Interviewer: The target is a PTS EIIA type-2 domain-containing protein from Sphingomonadales.

Target sequence: MLTNLTELTSESVFFDPKIESKDAALLFISECAAREYGLDSTIIADALIERERLGPTGFGGGTAIPHCRSDKITRPCGIFLSLAKAIDYDAVDDLPVDLIFCLISPADDGGAHLRALAEISRMFRNDNNLARLRGAANKDALYAMLNVAEEKDVA

Starting binder: RRRREIRRLRRAIREILRRAGSRREIENALYELWDYYMFGDFDIFEDRELFEAIVDILEAVADRV

Modelled complex:
């Protein structure tokens, strides 16, 4: 589904974490960013919340793309949540959200940020991708699905 | 309607390229256009061809700067 543009690890992909609200999702994501990418969780949480104040990042079709930039990374990093029960997210189509892809991009590379957002947007607009992600039985299946294109390596 | 939106996007891009003083300014303005289309309220959510056109155009411009 994704190329090598956005880094994911097996520990940044989550199958049905205990999350019941948008605020809880953003805090959970910021803690993961600290653990997996060495980022400051308070700075990331504040950045994600600040972006949400400009307008909700609910993308539609039950998906959301919360995002921010960081001075502490050199390439885009991702955190993925699949929720068994969708949460209220104020998405553009008013549907609750069950698939969340958070993108954190290098602050000094707006091109990389835009390209990573475009790639995630295309993934979430593909009904086959959403059906596969929603059909996953566990974290390992989610991680493998998200990284199929990464395993093929671009020449 | 689709053609009108693409013309508006191309006009906005030309203005960005004319007025911006740096690559960083261009990239930030392209992000603002992306954000406007993707999280706004437009029919783009329901129009896959318009969605693909907008994303392709913005990426192509970003790749050239």

Designer: Every structure and binding outcome here is computed rather than measured.

Interviewer: The first trial makes binder mutations p.Ile44Pro and p.Glu59Leu. Ile44's backbone hydrogen-bonds to target Arg125, while Glu59 touches target Ala118 and salt-bridges Arg122. What happens?

Designer: Predicted affinity is about unchanged, so the starting design remains the parent, our running best. Pro44 adds contact with target Phe59, while Leu59 trades the salt bridge for packing against Arg115.

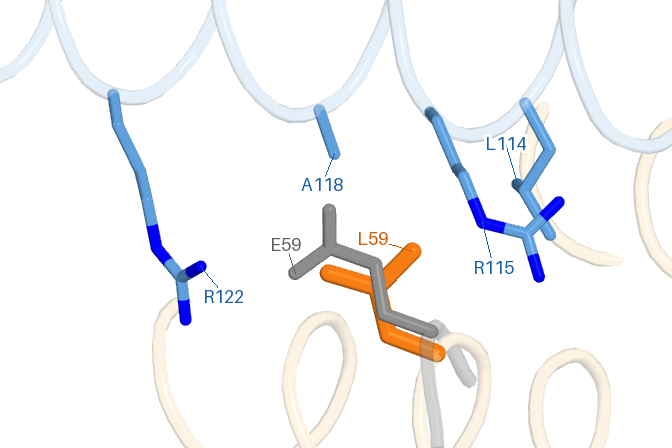
Binder p.Glu59Leu (old side chain gray, new orange) beside target Arg115, Ala118 and Arg122 (blue). Each close-up shows one of several predicted models, with close polar atoms joined by dashes; the text counts only contacts that most of the models share.

Interviewer: What about p.Ile44Pro with p.Trp34Tyr? Trp34, in helix 2, rests against target Leu114 and Leu117.

Designer: Predicted affinity increases greatly, making this the parent. Tyr34 keeps both contacts and hydrogen-bonds to target Ser121 and Leu117's backbone. Pro44 again meets Phe59 and may stiffen its loop, but neither mutation is tested alone.

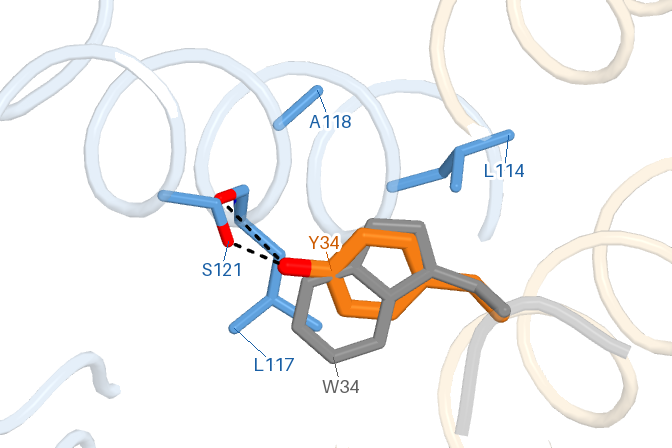
p.Trp34Tyr with target Leu114, Leu117 and Ser121.

Interviewer: Next come p.Arg24Gln, p.Glu27Leu and p.Val55Thr. On the target, Arg24 touches Asp108, Glu27 lies against Gly110 and Gly111 near Asp109, and Val55 meets Ala118.

Designer: Computed binding goes up, and all three carry forward. Gln24 hydrogen-bonds to Gly110's backbone, Leu27 covers both glycines, and Thr55 adds target Arg122, though Tyr34 loses its hydrogen bonds. Removing repulsion from Asp109 plausibly contributes.

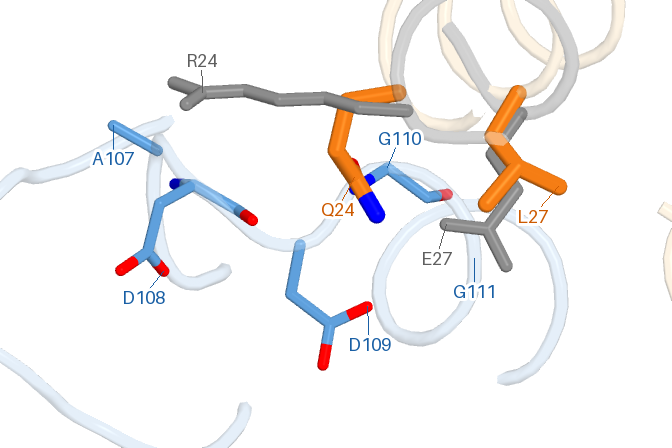
p.Glu27Leu and p.Arg24Gln with target Asp108 through Gly111.

Interviewer: And p.Tyr34Trp with p.Phe45Asp? Tyr34 contacts target Leu114, Leu117 and Ala118; loop residue Phe45 contacts target Phe59, Gly60, Gly61, Arg125 and Leu130.

Designer: Predicted affinity is far lower. Trp34 keeps both leucines. Asp45 salt-bridges Arg125 but sits near target Asp93, so lost aromatic packing and charge repulsion may outweigh the new bridge.

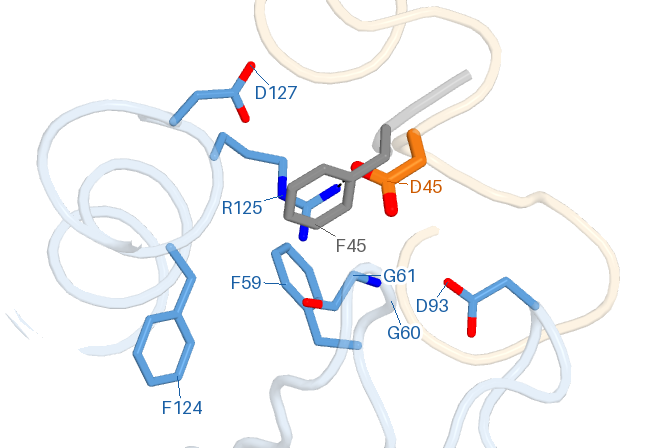
p.Phe45Asp with target Phe59, Asp93 and Arg125.

Interviewer: Binder Asn28 hydrogen-bonds to target Arg69, and Pro44's backbone to Arg125. What do p.Asn28Tyr and p.Pro44Ile do?

Designer: Computed binding goes down sharply. Tyr28 gains broad contact, including target Ala107 and His113, while Ile44 touches Phe59 without the backbone bond. A looser loop could be responsible, as could tyrosine's bulk.

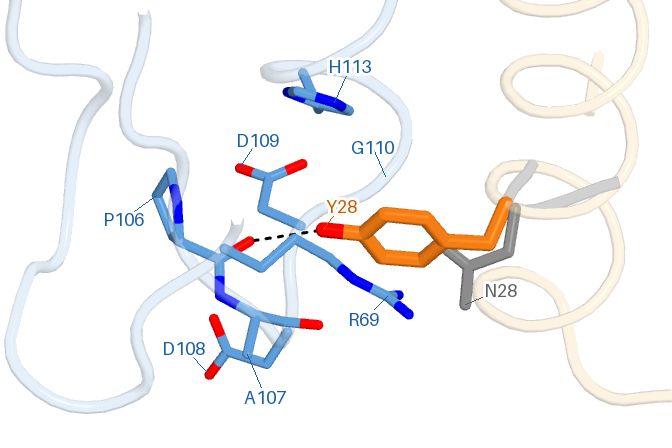
p.Asn28Tyr with target Arg69, Ala107 and His113.

Interviewer: How about p.Pro44Asp and p.Phe51Tyr? Both original residues meet target Phe59 and Arg125; Phe51, in helix 3, also touches Ser121 and Arg122.

Designer: There is a large decrease in predicted affinity. Asp44 has no stable partner, and Tyr51 retains only Arg125. These more polar side chains seem poorly suited to the surface around Phe59.

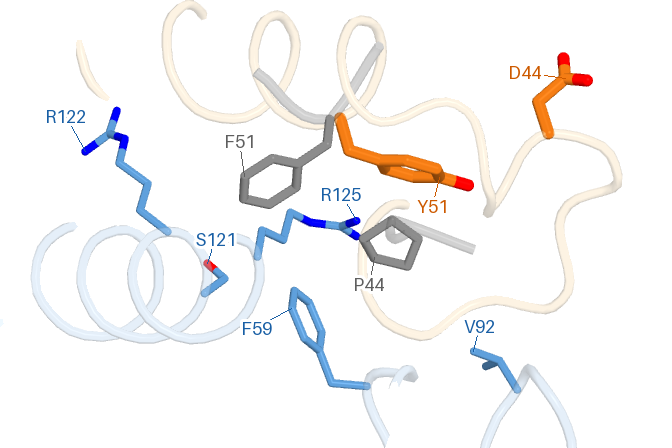
p.Phe51Tyr and p.Pro44Asp with target Phe59 and Arg125.

Interviewer: Take p.Asn28Gln, p.Phe42Asp and p.Thr55Gln. On the target, Asn28 bonds to Arg69, Phe42 grazes Val92, and Thr55 touches Ala118 and Arg122.

Designer: Predicted affinity decreases steeply. Gln28 keeps Arg69, and Gln55 hydrogen-bonds to target Ala118, Ser121 and Arg125. However, binder Pro44 loses its Arg125 bond, suggesting the new bonds come at the loop's expense.

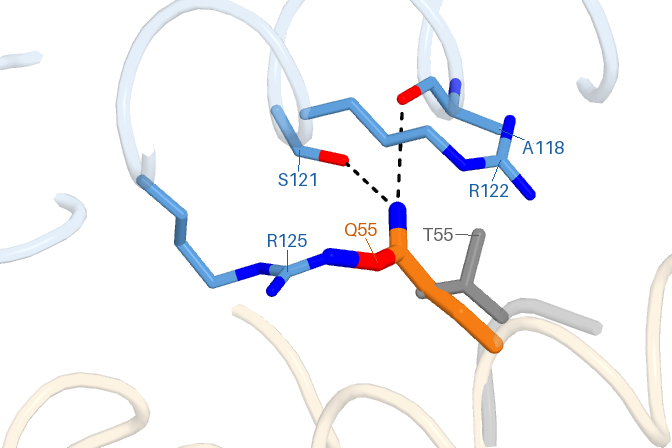
p.Thr55Gln with target Ala118, Ser121 and Arg125.

Interviewer: What of p.Phe39Lys and p.Arg48Asp? Phe39 nestles among target Thr57, Gly58, Phe59, Ile65, His67 and Leu117, while Arg48 lies against the like-charged Arg125.

Designer: Computed binding goes far down, and the binder cannot be placed reliably. Putting a charge into Phe39's largely nonpolar site is a plausible cause.

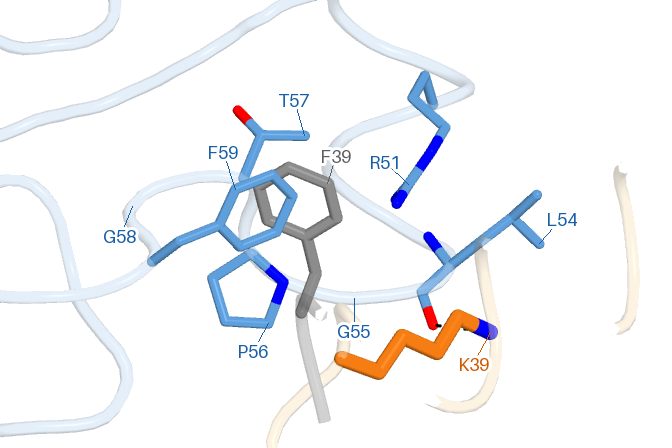
p.Phe39Lys with target Thr57, Gly58 and Phe59.

Interviewer: Binder Phe45 and Arg48 both touch target Arg125. Suppose we combine p.Phe45Asp and p.Arg48Lys?

Designer: Predicted affinity is much lower. Asp45 salt-bridges Arg125, which Lys48 only brushes. The bridge apparently cannot replace the packing lost at both positions.

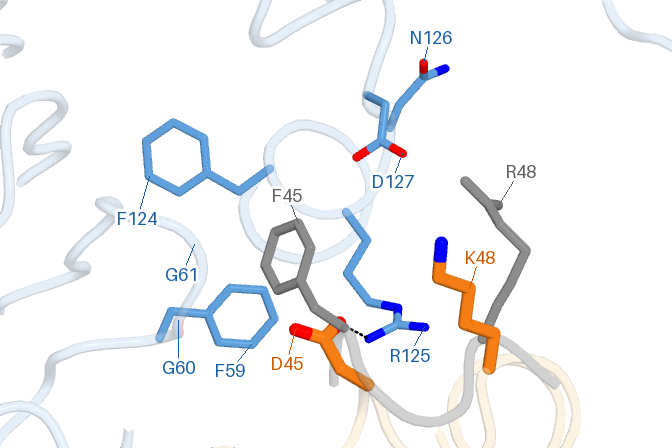
p.Phe45Asp and p.Arg48Lys with target Phe59, Arg125 and Asp127.

Interviewer: And p.Phe45Asp with p.Asn28Asp, changing the partner of target Arg69?

Designer: Again, computed binding goes down heavily. Asp28 salt-bridges Arg69 and Asp45 salt-bridges Arg125, but the ring's packing is gone and target Asp93 probably repels Asp45.

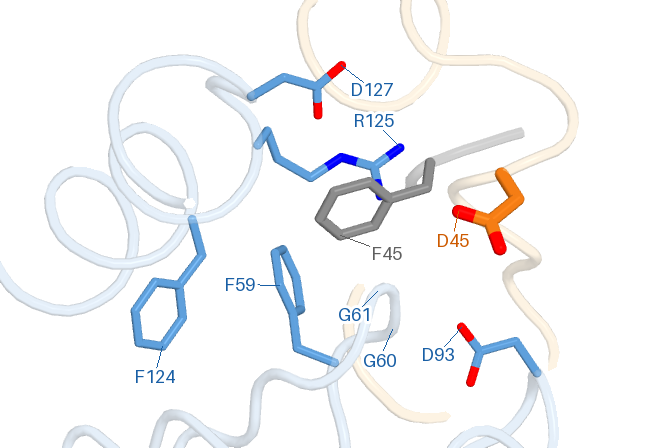
p.Phe45Asp with target Gly60, Asp93 and Arg125.

Interviewer: Binder Phe42 and Leu58 only skim target Val92 and Leu114, respectively. What follows from p.Phe42Glu and p.Leu58Ala?

Designer: Predicted affinity decreases greatly. Glu42 still skims Val92, and Ala58 settles against Leu114. Binder Phe39 loses target Gly58, and binder Asp43 loses Val92, but such small changes hardly explain the result.

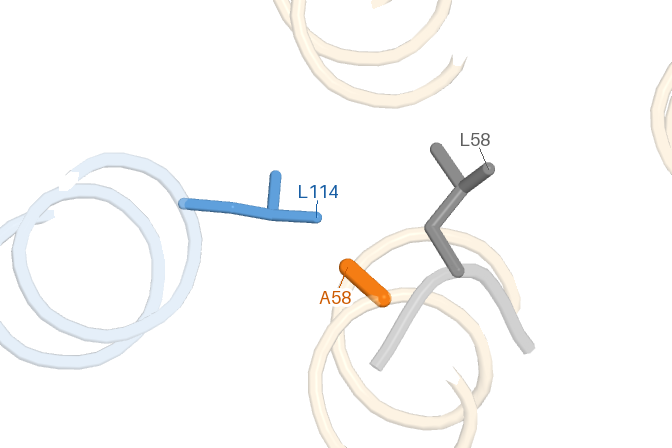
p.Leu58Ala with target Leu114.

Interviewer: Consider p.Tyr34Glu and p.Asp35Pro. Tyr34 covers the target's leucine pair, while Asp35 salt-bridges target Arg51 and hydrogen-bonds to His67.

Designer: Predicted affinity is far lower, with no dependable binding arrangement. Proline probably disrupts helix 2, and glutamate is a poor match for leucines.

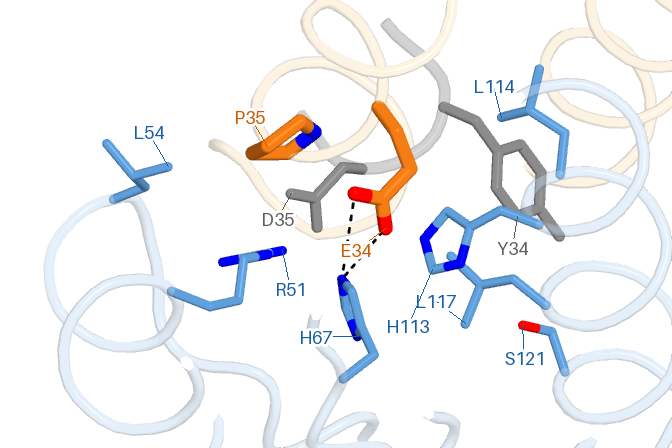
p.Tyr34Glu and p.Asp35Pro with target Arg51, His67 and Leu117.

Interviewer: What about p.Phe51Leu and p.Leu58Lys? Phe51 sits between target Phe59 and the helix bearing Arg122; Leu58 grazes Leu114.

Designer: Computed binding goes down sharply, and the binder's placement is uncertain. Leucine may underfill the ring's space, while lysine may bring charge too near Leu114.

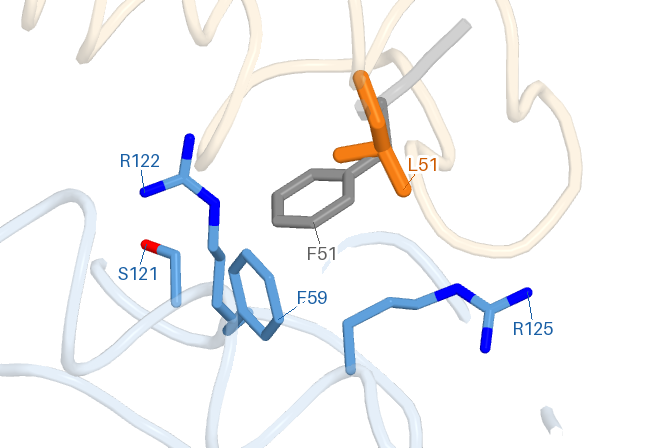
p.Phe51Leu, overlaid on the parent's pose, with target Phe59, Ser121, Arg122 and Arg125.

Interviewer: Now p.Tyr31Ala and p.Glu59Leu. Tyr31 hydrogen-bonds to target His67 and touches His113 and Leu117; Glu59 salt-bridges target Arg122.

Designer: Predicted affinity is higher, and this becomes the parent. Ala31 meets target Leu114, and Leu59 rests against Arg115 and Ala118. Leu59 brought no net gain alongside Pro44 earlier, so alanine may allow a better fit, though its effect is not isolated.

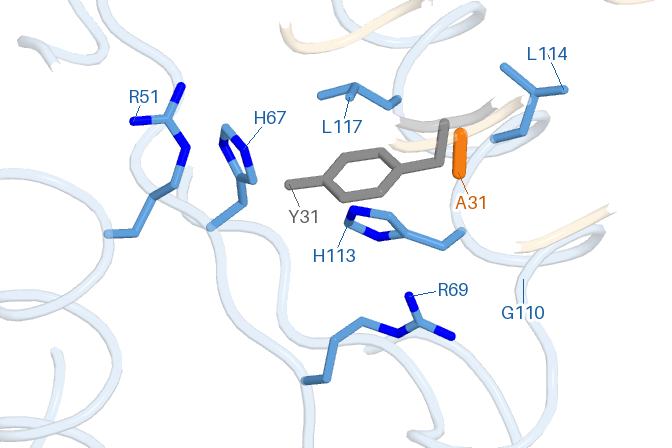
p.Tyr31Ala with target His67, His113, Leu114 and Leu117.

Interviewer: How do p.Phe45Leu and p.Asp63Pro fare? Phe45 spans the target's Phe59 loop, Arg125 and Leu130, and Asp63 salt-bridges target Arg115.

Designer: Computed binding goes down. Leu45 keeps only target Gly60 and Arg125, and Pro63 makes no lasting contact. Reduced packing, the missing bridge and proline in a helix could each contribute.

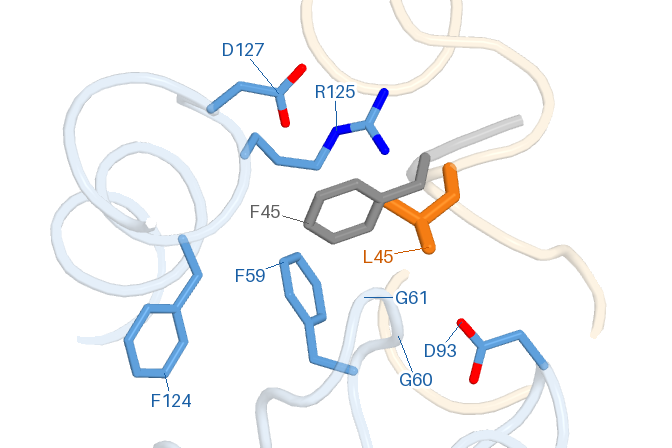
p.Phe45Leu with target Phe59, Gly60 and Arg125.

Interviewer: And p.Gln24Arg with p.Asp41Ile? In this parent, Gln24 hydrogen-bonds to target Asp108's backbone, and Asp41 brushes target Val92.

Designer: Predicted affinity holds about level, so the parent stays. Arg24 touches Asp108 without that bond, and Ile41 finds no consistent partner. Both positions seem tolerant.

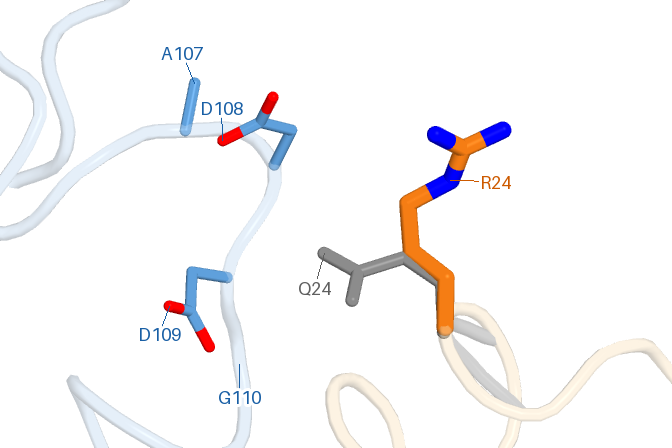
p.Gln24Arg with target Ala107 through Gly110.

Interviewer: Binder Leu27 lies against target Gly110 and Gly111. What if p.Leu27Tyr accompanies p.Phe45Asp?

Designer: Predicted affinity decreases greatly. The binder shifts: Tyr27 hydrogen-bonds to target Arg69, binder Asn28 loses its hydrogen bonds, and Asp45 disengages. Tyrosine may displace Asn28 while the loop loses its anchor.

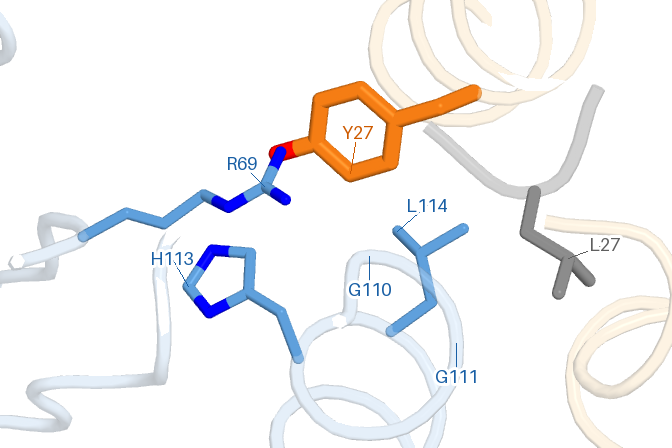
p.Leu27Tyr with target Arg69, Gly110, His113 and Leu114.

Interviewer: What about p.Leu27Asp and p.Tyr34Glu, facing those glycines and the target's leucine pair, respectively?

Designer: Computed binding goes far down. Asp27 loses steady contact; Glu34 hydrogen-bonds to target His67 and His113 but gives up Leu114 and Ala118. Acids here probably sacrifice useful nonpolar packing.

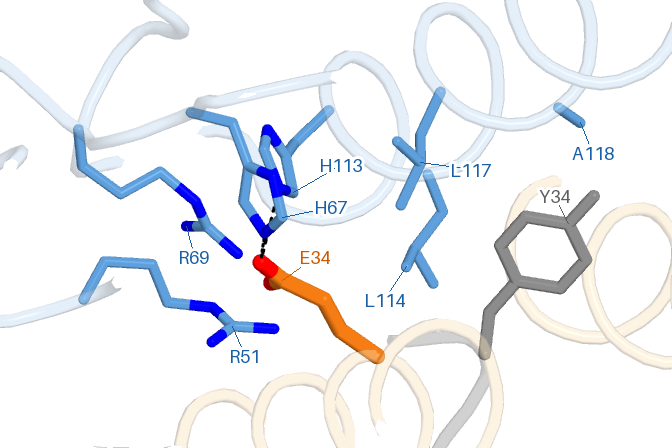
p.Tyr34Glu with target His67, His113 and Leu117.

Interviewer: Which design is best overall?

Designer: The one carrying p.Arg24Gln, p.Glu27Leu, p.Tyr31Ala, p.Trp34Tyr, p.Ile44Pro, p.Val55Thr and p.Glu59Leu. Its predicted affinity is far higher than the starting binder's, and its interface is confidently modelled.

Final binder: RRRREIRRLRRAIREILRRAGSRQEILNALAELYDYYMFGDFDPFEDRELFEAITDILLAVADRV

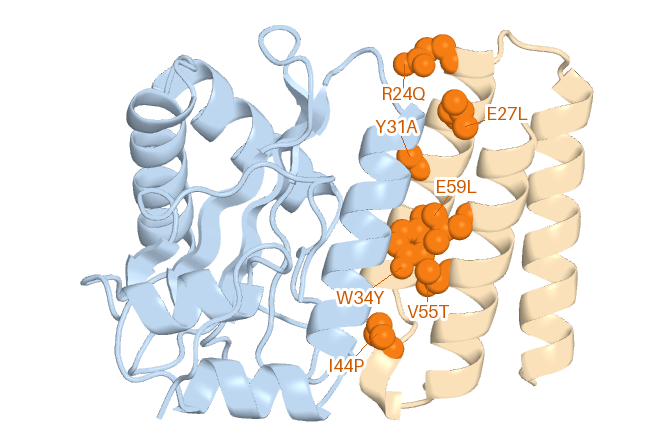
The final complex, with the target pale blue, the binder pale orange and mutated side chains as orange spheres.

Interviewer: So what does this target want from a binder?

Designer: The predictions favor a nonpolar cluster of binder Phe39, Pro44, Phe45 and Phe51 around target Phe59. Along the target's Gly110 to Ala118 stretch, they favor uncharged packing: leucines at binder positions 27 and 59, a small residue at 31 and tyrosine at 34. Polar partners complete the interface, with binder Asn28 meeting target Arg69, Asp35 meeting Arg51, Glu52 and Asp56 meeting Arg122, and Asp63 meeting Arg115.

Because mutations come in groups, individual roles remain inferences. Still, the predictions argue against charges replacing the aromatic anchors, acids at binder positions 27, 42 or 44, prolines within helices, and giving up packing to gain hydrogen bonds or salt bridges.